# Fitting a minibinder to a Ciona DNA-PKcs domain protein

The starting design is a 67-residue minibinder that rests its first and fourth helices and a loop against a DNA-PKcs N-terminal domain-containing protein from Ciona intestinalis.

Target sequence: MARLRECLTKLQQSLLDSDYIQVEVQIKEISQLCNQRFSKQELGLYCSLLLNKSSGILLVLNKNVSLAGLKPSRDLVLTFLVTFVPRVGSYVLQYVDDLRSSCLNVFRSDGYSRNREKALQIFNKLIENRKVGINFDGDYIRELVSNNLFKELAKSASKTTSSVCCQVFQVLGSLARYFPGHMTT

Starting design: DPLASFFLRFQRFGGKLTRESLRRIADSSDDPDDPFARRLREALAETPPSEGSEVRAVREALKSYLR

Predicted starting complex, target first:
Amino acid sequence: MARLRECLTKLQQSLLDSDYIQVEVQIKEISQLCNQRFSKQELGLYCSLLLNKSSGILLVLNKNVSLAGLKPSRDLVLTFLVTFVPRVGSYVLQYVDDLRSSCLNVFRSDGYSRNREKALQIFNKLIENRKVGINFDGDYIRELVSNNLFKELAKSASKTTSSVCCQVFQVLGSLARYFPGHMTT
Amino acid sequence: DPLASFFLRFQRFGGKLTRESLRRIADSSDDPDDPFARRLREALAETPPSEGSEVRAVREALKSYLR
């Protein structure tokens, strides 16, 4: 636990210093620290430290993250979250708004289709986590569908990729399955 | 709800974005008057096979359906 707090402190300082190699190093170390079985209490504490929007790993994904120098670090954080979100179960509920906001920022602003795909994969993991009471309200879903997901499908071939569009289809399917009645506008 | 039904069936049919899978999903509609399935079949017929043509066909079907 002390090691995780140390890594997060170094991550924050590295972001302030624009030391993007060190940002990458700290995210790799955090990922390694999380490659262990956790007790229920440990998962809750790790979740609260990692997903805190002011001091956790979401800092890498937020508005400053459109910088090209953070591309590998965004990839590492997104890769970690794809597996971490389903692993922490109901502990994610307090952080759903922050997770959705960070992932939407990446989907909208990241220049790399792989990062945009992973952001959508995290959205899917949140939608599929229906068993743990995650609930997307209808207004949020309609806004997401019309102004983000359908808009991506409407882009010219030079502005999108088939792989991102496939992930858009996956998110739309999951929304239809778990939150029916919100697709039409 | 034709769009919701289509995307749900996309997942059920393996979640692959290909012309073959889109045709199969469109043809699987229980409603013979499904307006989105009809537009997608038309768009696939009018869009020559090429890289990315599956996305272009869906884009045309969505534009027509949402007007």

On binder helix 1, L3, F7 and F10 cover target residues F150, F169, Q170, L172 and M183. Binder L8 lies against target R177, while Q11 hydrogen-bonds to target Q170 and S174. The binder's loop sets L17 on target C165, C166 and F169, and helix 4 contributes V55, V58, R59, L62 and L66.

All structures and binding effects here are computed, with nothing measured at the bench. Each variant is built from and compared with the best design so far, called the incumbent.

## Helix 1 and its partners in helix 4

Q: What happens with L8F in helix 1 and G15Y in the following loop?

A: The variant is predicted to bind far worse. F8 meets target R177 as leucine did, while Y15 finds no lasting partner where glycine grazed target C166 and Q170. Binder F10 also loses Q170. The rings may crowd this region, but neither change can be blamed alone.

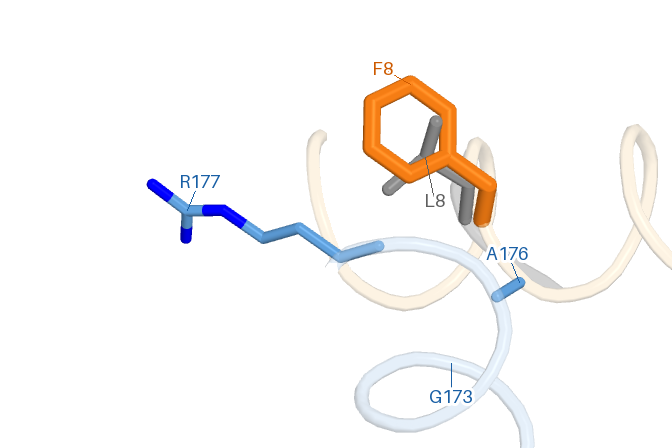
L8F beside target G173, A176 and R177, with the old side chain gray, the new one orange and target residues blue. Each close-up shows one of several predicted models, with close polar atoms joined by dashes; some don't hold up in repeat predictions, and the text doesn't count them.

Q: How does R12D in helix 1 fare together with L62R in helix 4?

A: This pair is predicted to bind better and becomes the incumbent. R12 had no stable contact, whereas D12 forms a salt bridge with target R177, and binder Q11 gains a hydrogen bond to that arginine. Position 62 shifts from target L153 to F150, and binder V55 picks up L153. Binder R59 loses target K155, and L66 loses F150. Charge pairing plausibly helps, though neither change is tested alone.

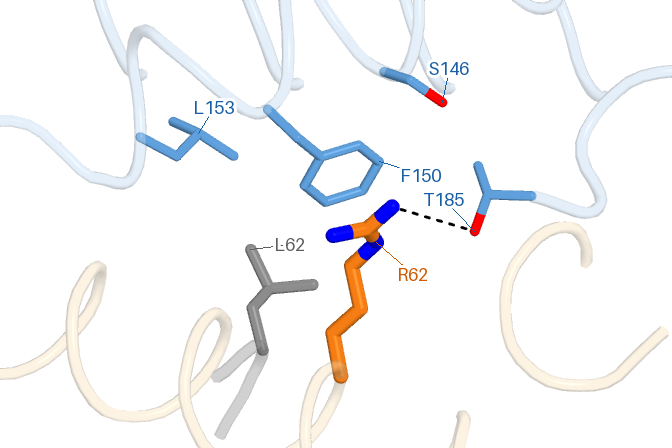
L62R with target S146, F150 and L153.

Q: What does L8S do in helix 1?

A: It is predicted to bind far worse, and no reliable bound arrangement emerges. In the incumbent, L8 lies against target A176 and R177. Serine is probably too short and polar to cover their hydrocarbon portions.

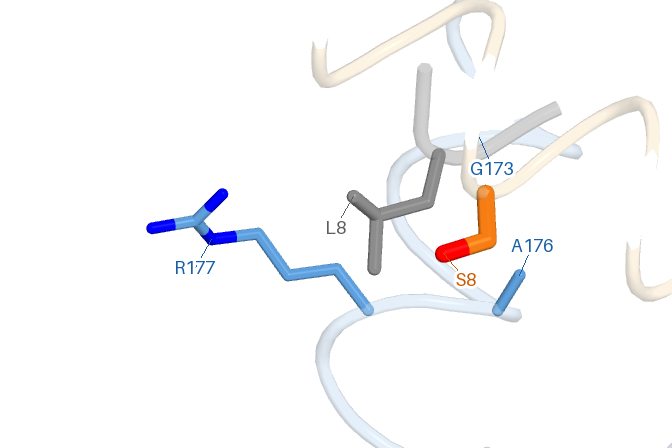
L8S with target G173, A176 and R177.

Q: And L8Y combined with R62W?

A: The combination is predicted to bind far worse. Y8 keeps leucine's partners, target A176 and R177, while W62 retains target F150 and adds A154. These contacts do not explain the decline.

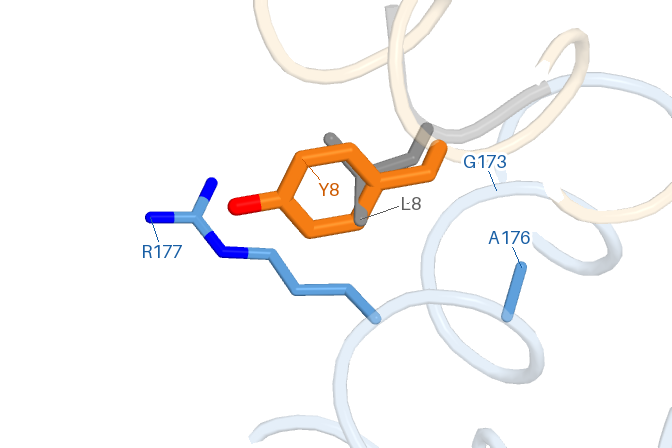
L8Y near target G173, A176 and R177.

Q: Suppose helix 1 takes L8V and Q11L. What follows?

A: Predicted binding is far worse, and the binder cannot be placed with confidence. Leucine cannot make Q11's hydrogen bonds to target Q170, S174 and R177, and valine has less reach toward A176 than L8. Either change could be responsible.

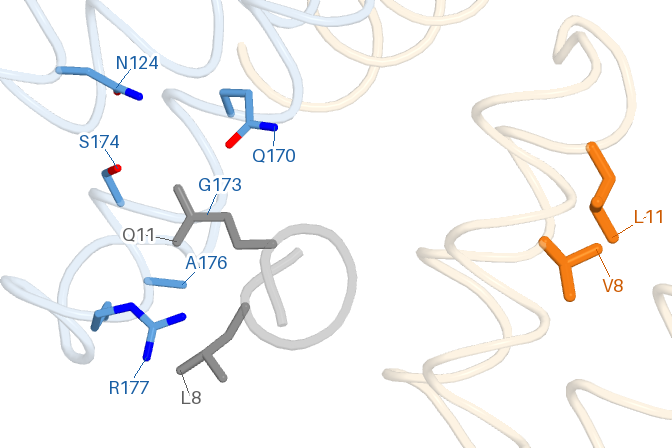
Q11L and L8V overlaid on the earlier design's pose, with target Q170, S174, A176 and R177.

## The loop and helix 4

Q: What is the effect of L17R in the loop?

A: The variant is predicted to bind far worse, with no dependable placement. L17 covers target C165, C166 and F169, a nonpolar patch that probably offers little compensation for burying a charge.

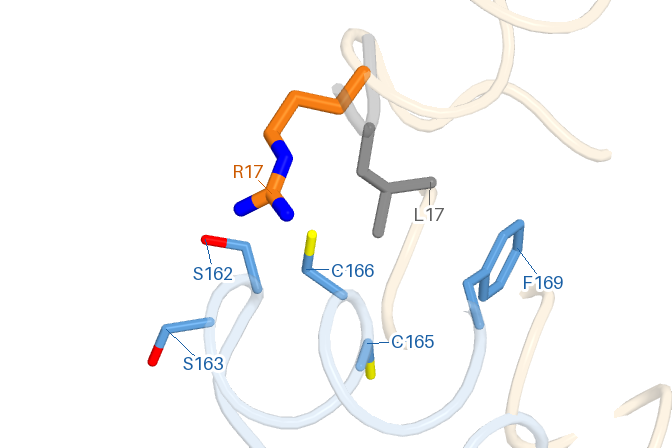
L17R overlaid on the earlier design's pose, with target C165, C166 and F169.

Q: Does R59Q in helix 4 make a difference?

A: Predicted binding is about the same, so the incumbent keeps R59. Arginine touches target A154 and hydrogen-bonds to its backbone. Glutamine bonds to the backbone of target F150 instead and touches L153 and A154, apparently an even trade.

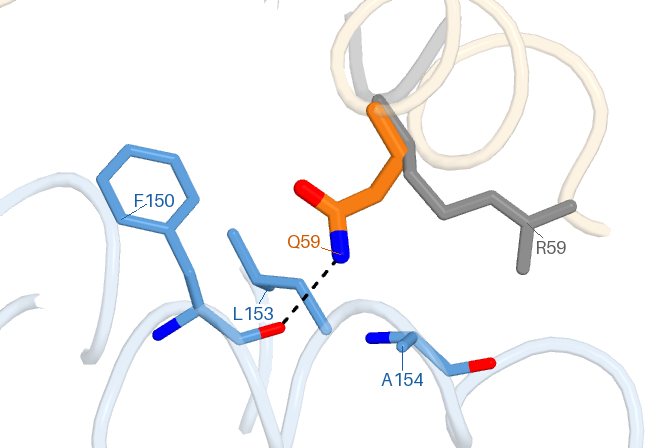
R59Q with target F150, L153 and A154.

Q: How about V55L, a turn earlier in that helix?

A: This one is predicted to bind worse. Valine contacts target L153 and C165, while leucine keeps C165 but exchanges L153 for F169. Both side chains are hydrophobic, which suggests that shape matters here.

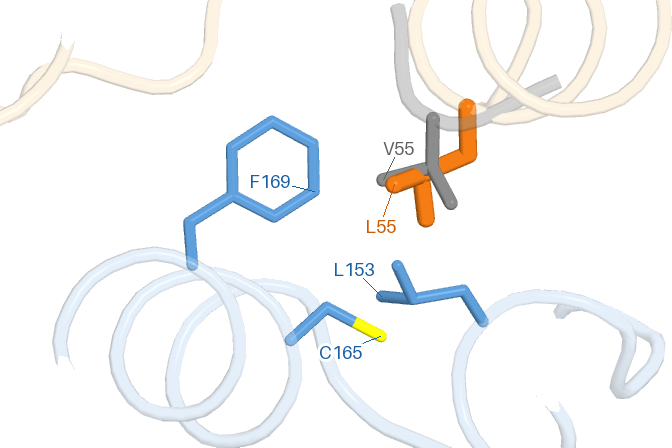
V55L with target L153, C165 and F169.

## Around target F150 and F169

Q: What comes of A4W and F6W in helix 1?

A: Together they are predicted to bind far worse, leaving the binder's position uncertain. A4 sits against target M183 in the incumbent, and F6 only brushes target F169. Tryptophan may be too bulky at either site.

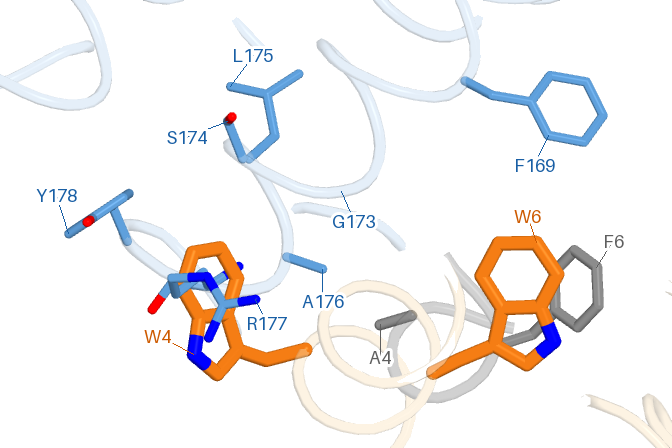
A4W and F6W overlaid on the earlier design's pose, with target F169, G173, A176 and R177.

Q: How does the single change F7Q in helix 1 turn out?

A: It is predicted to bind far worse, and no convincing complex forms in the model. F7 nestles among target F150, F169, L172 and M183. A polar amide is probably a poor substitute for a ring in such oily surroundings.

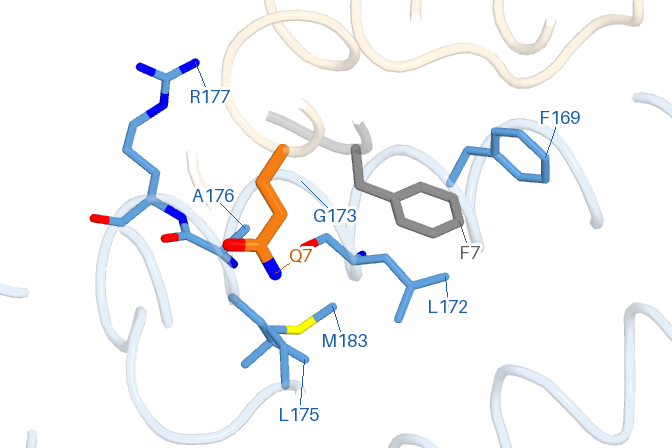
F7Q overlaid on the earlier design's pose, with target F169, L172 and M183.

Q: What if F7L is paired with R62W?

A: The result is predicted to bind far worse. Of F7's target partners, L7 keeps only L172, while W62 spreads from target F150 onto L153, F169 and L172. Binder R59 gains backbone hydrogen bonds, but A4 loses target M183 and L17 loses C165. A ring supplied by helix 4 seemingly cannot stand in for F7, although W62 may carry its own cost.

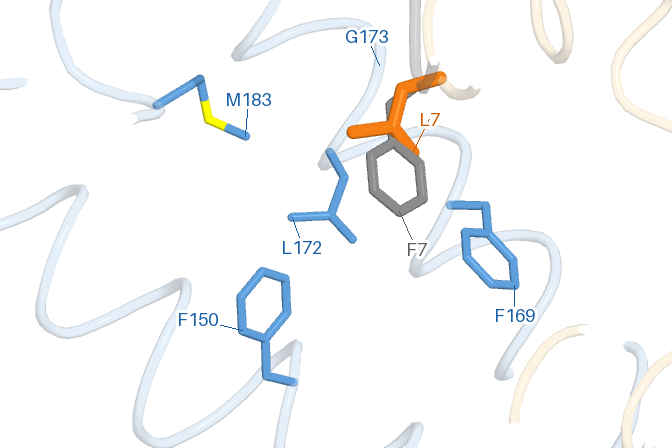
F7L among target F150, F169, L172 and M183.

Q: Where do V58S and R62Y, both in helix 4, lead?

A: Modelled binding is far worse. V58 rests on target F169, which serine hardly reaches, and Y62 meets target F150 as arginine did. Binder V55 trades target L153 for S162, while A4 loses M183 and R59 loses its hydrogen bond to A154. Reduced hydrophobic cover may contribute, but the changes cannot be separated.

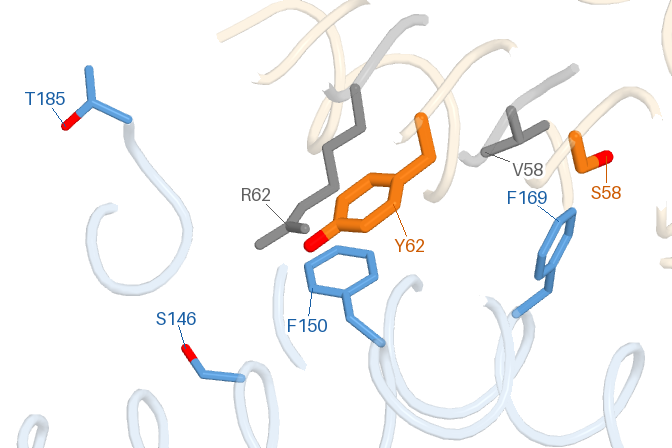
R62Y and V58S with target S146, F150 and F169.

## Along the flanks of the interface

Q: What do D12F in helix 1 and L22V in helix 2 produce?

A: They give a variant predicted to bind far worse, with no trustworthy pose. Phenylalanine cannot form D12's salt bridge with target R177. L22 only skims target F169, but shortening it could disturb the binder's own fold, so the cause stays open.

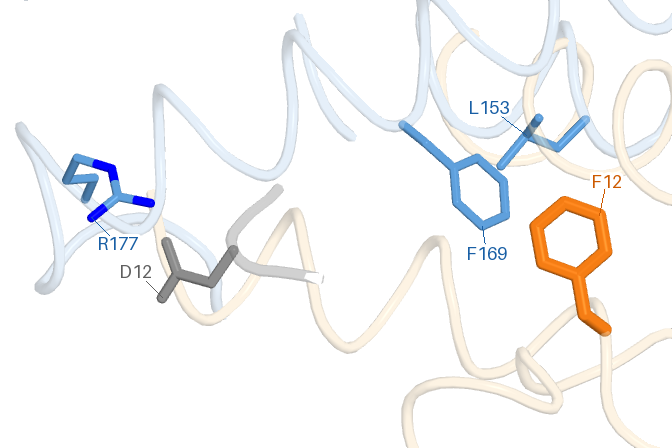
D12F overlaid on the earlier design's pose, with target L153, F169 and R177.

Q: What is the outcome of R59L in helix 4?

A: The variant is predicted to bind better and becomes the incumbent, retaining D12 and R62. Leucine gives up the hydrogen bond to the backbone of target A154 but lies against both L153 and A154, and binder R56 gains contact with target A157. Glutamine reached L153 and A154 too, without a predicted gain, so leucine's nonpolar character is the likely advantage.

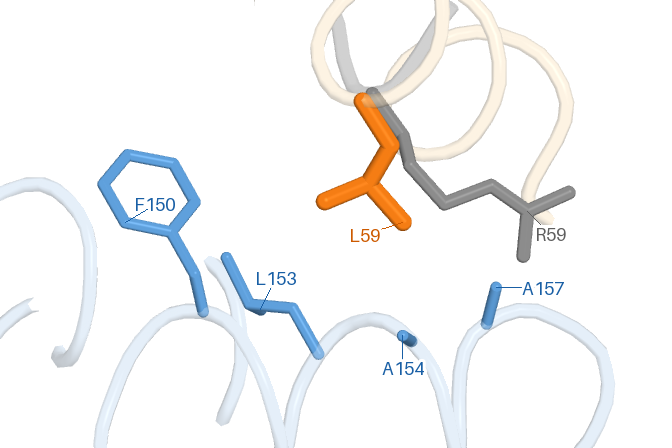
R59L with target F150, L153, A154 and A157.

Q: How does helix 1 respond to A4R with F7L?

A: This design is predicted to bind far worse. Position 4 leaves target M183 for A176 and P180, hydrogen-bonding to the A176 backbone. L7 touches target L172 and A176 but lacks F7's contacts with F150, F169 and M183. Binder F10 also loses target Q170, and R56 loses A157. The missing ring is a plausible cause, though F7L is never tested alone.

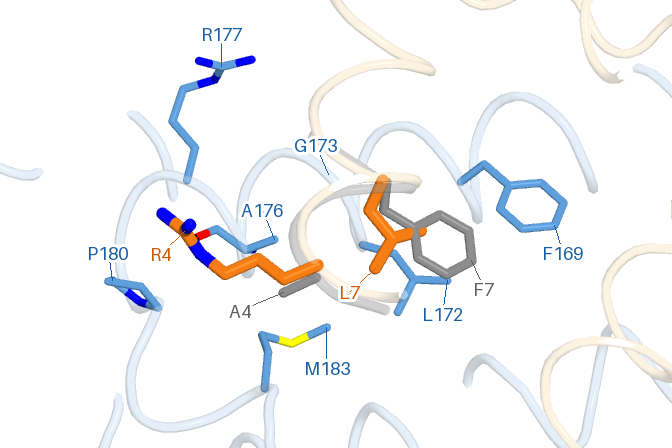
F7L and A4R with target L172, A176, P180 and M183.

Q: What happens when helix 1 carries F10H?

A: Binding is predicted to be far worse, and the model settles on no clear arrangement. F10 lies against target F169 and Q170. Histidine is also aromatic, but probably too small or too polar for that surface.

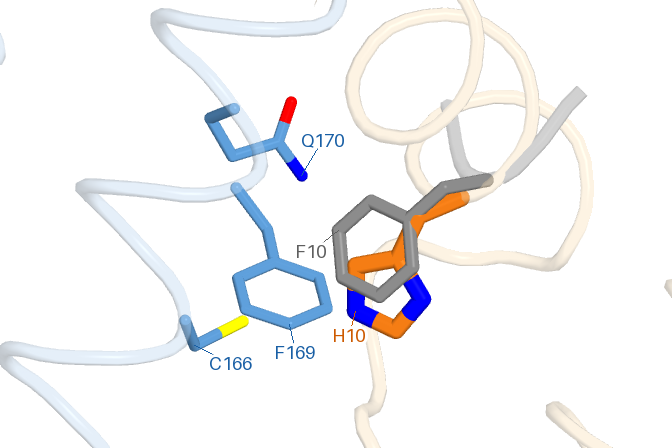
F10H overlaid on the earlier design's pose, with target C166, F169 and Q170.

## The interface as a whole

The best design carries R12D, R59L and L62R. It is predicted to bind far better than the starting design, and its interface is modelled with confidence.

Final design: DPLASFFLRFQDFGGKLTRESLRRIADSSDDPDDPFARRLREALAETPPSEGSEVRAVLEARKSYLR

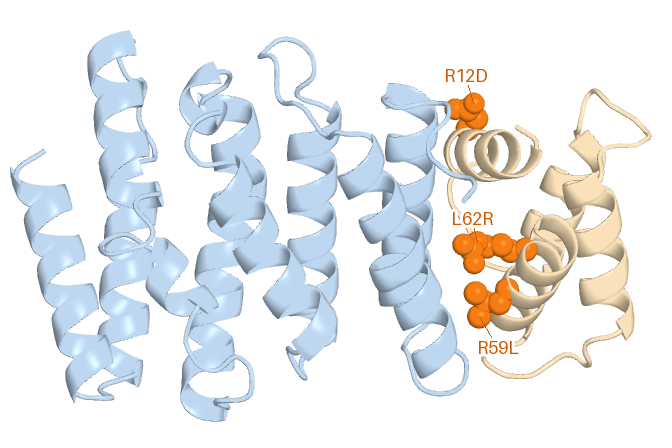
The final complex, with the target pale blue, the binder pale orange and side chains that differ from the start as orange spheres.

The predictions favor a hydrophobic center on the binder: F7 among target F150, F169, L172 and M183, F10 against F169 and Q170, and L17 over C165, C166 and F169. Helix 4 extends this surface, with valine preferred to leucine at 55, V58 on target F169, and leucine preferred to arginine or glutamine at 59.

Around target R177, the favored arrangement combines binder L8 for nonpolar contact, Q11 for hydrogen bonds and an acidic D12 for a salt bridge. Support for D12 is shared with R62, which lies on target F150.

The predictions argue against polar or charged replacements at binder positions 7, 8, 10 and 17. They also give no encouragement to extra aromatic bulk: every variant that introduces a phenylalanine, tyrosine or tryptophan is predicted to bind far worse, although each of those variants contains two changes.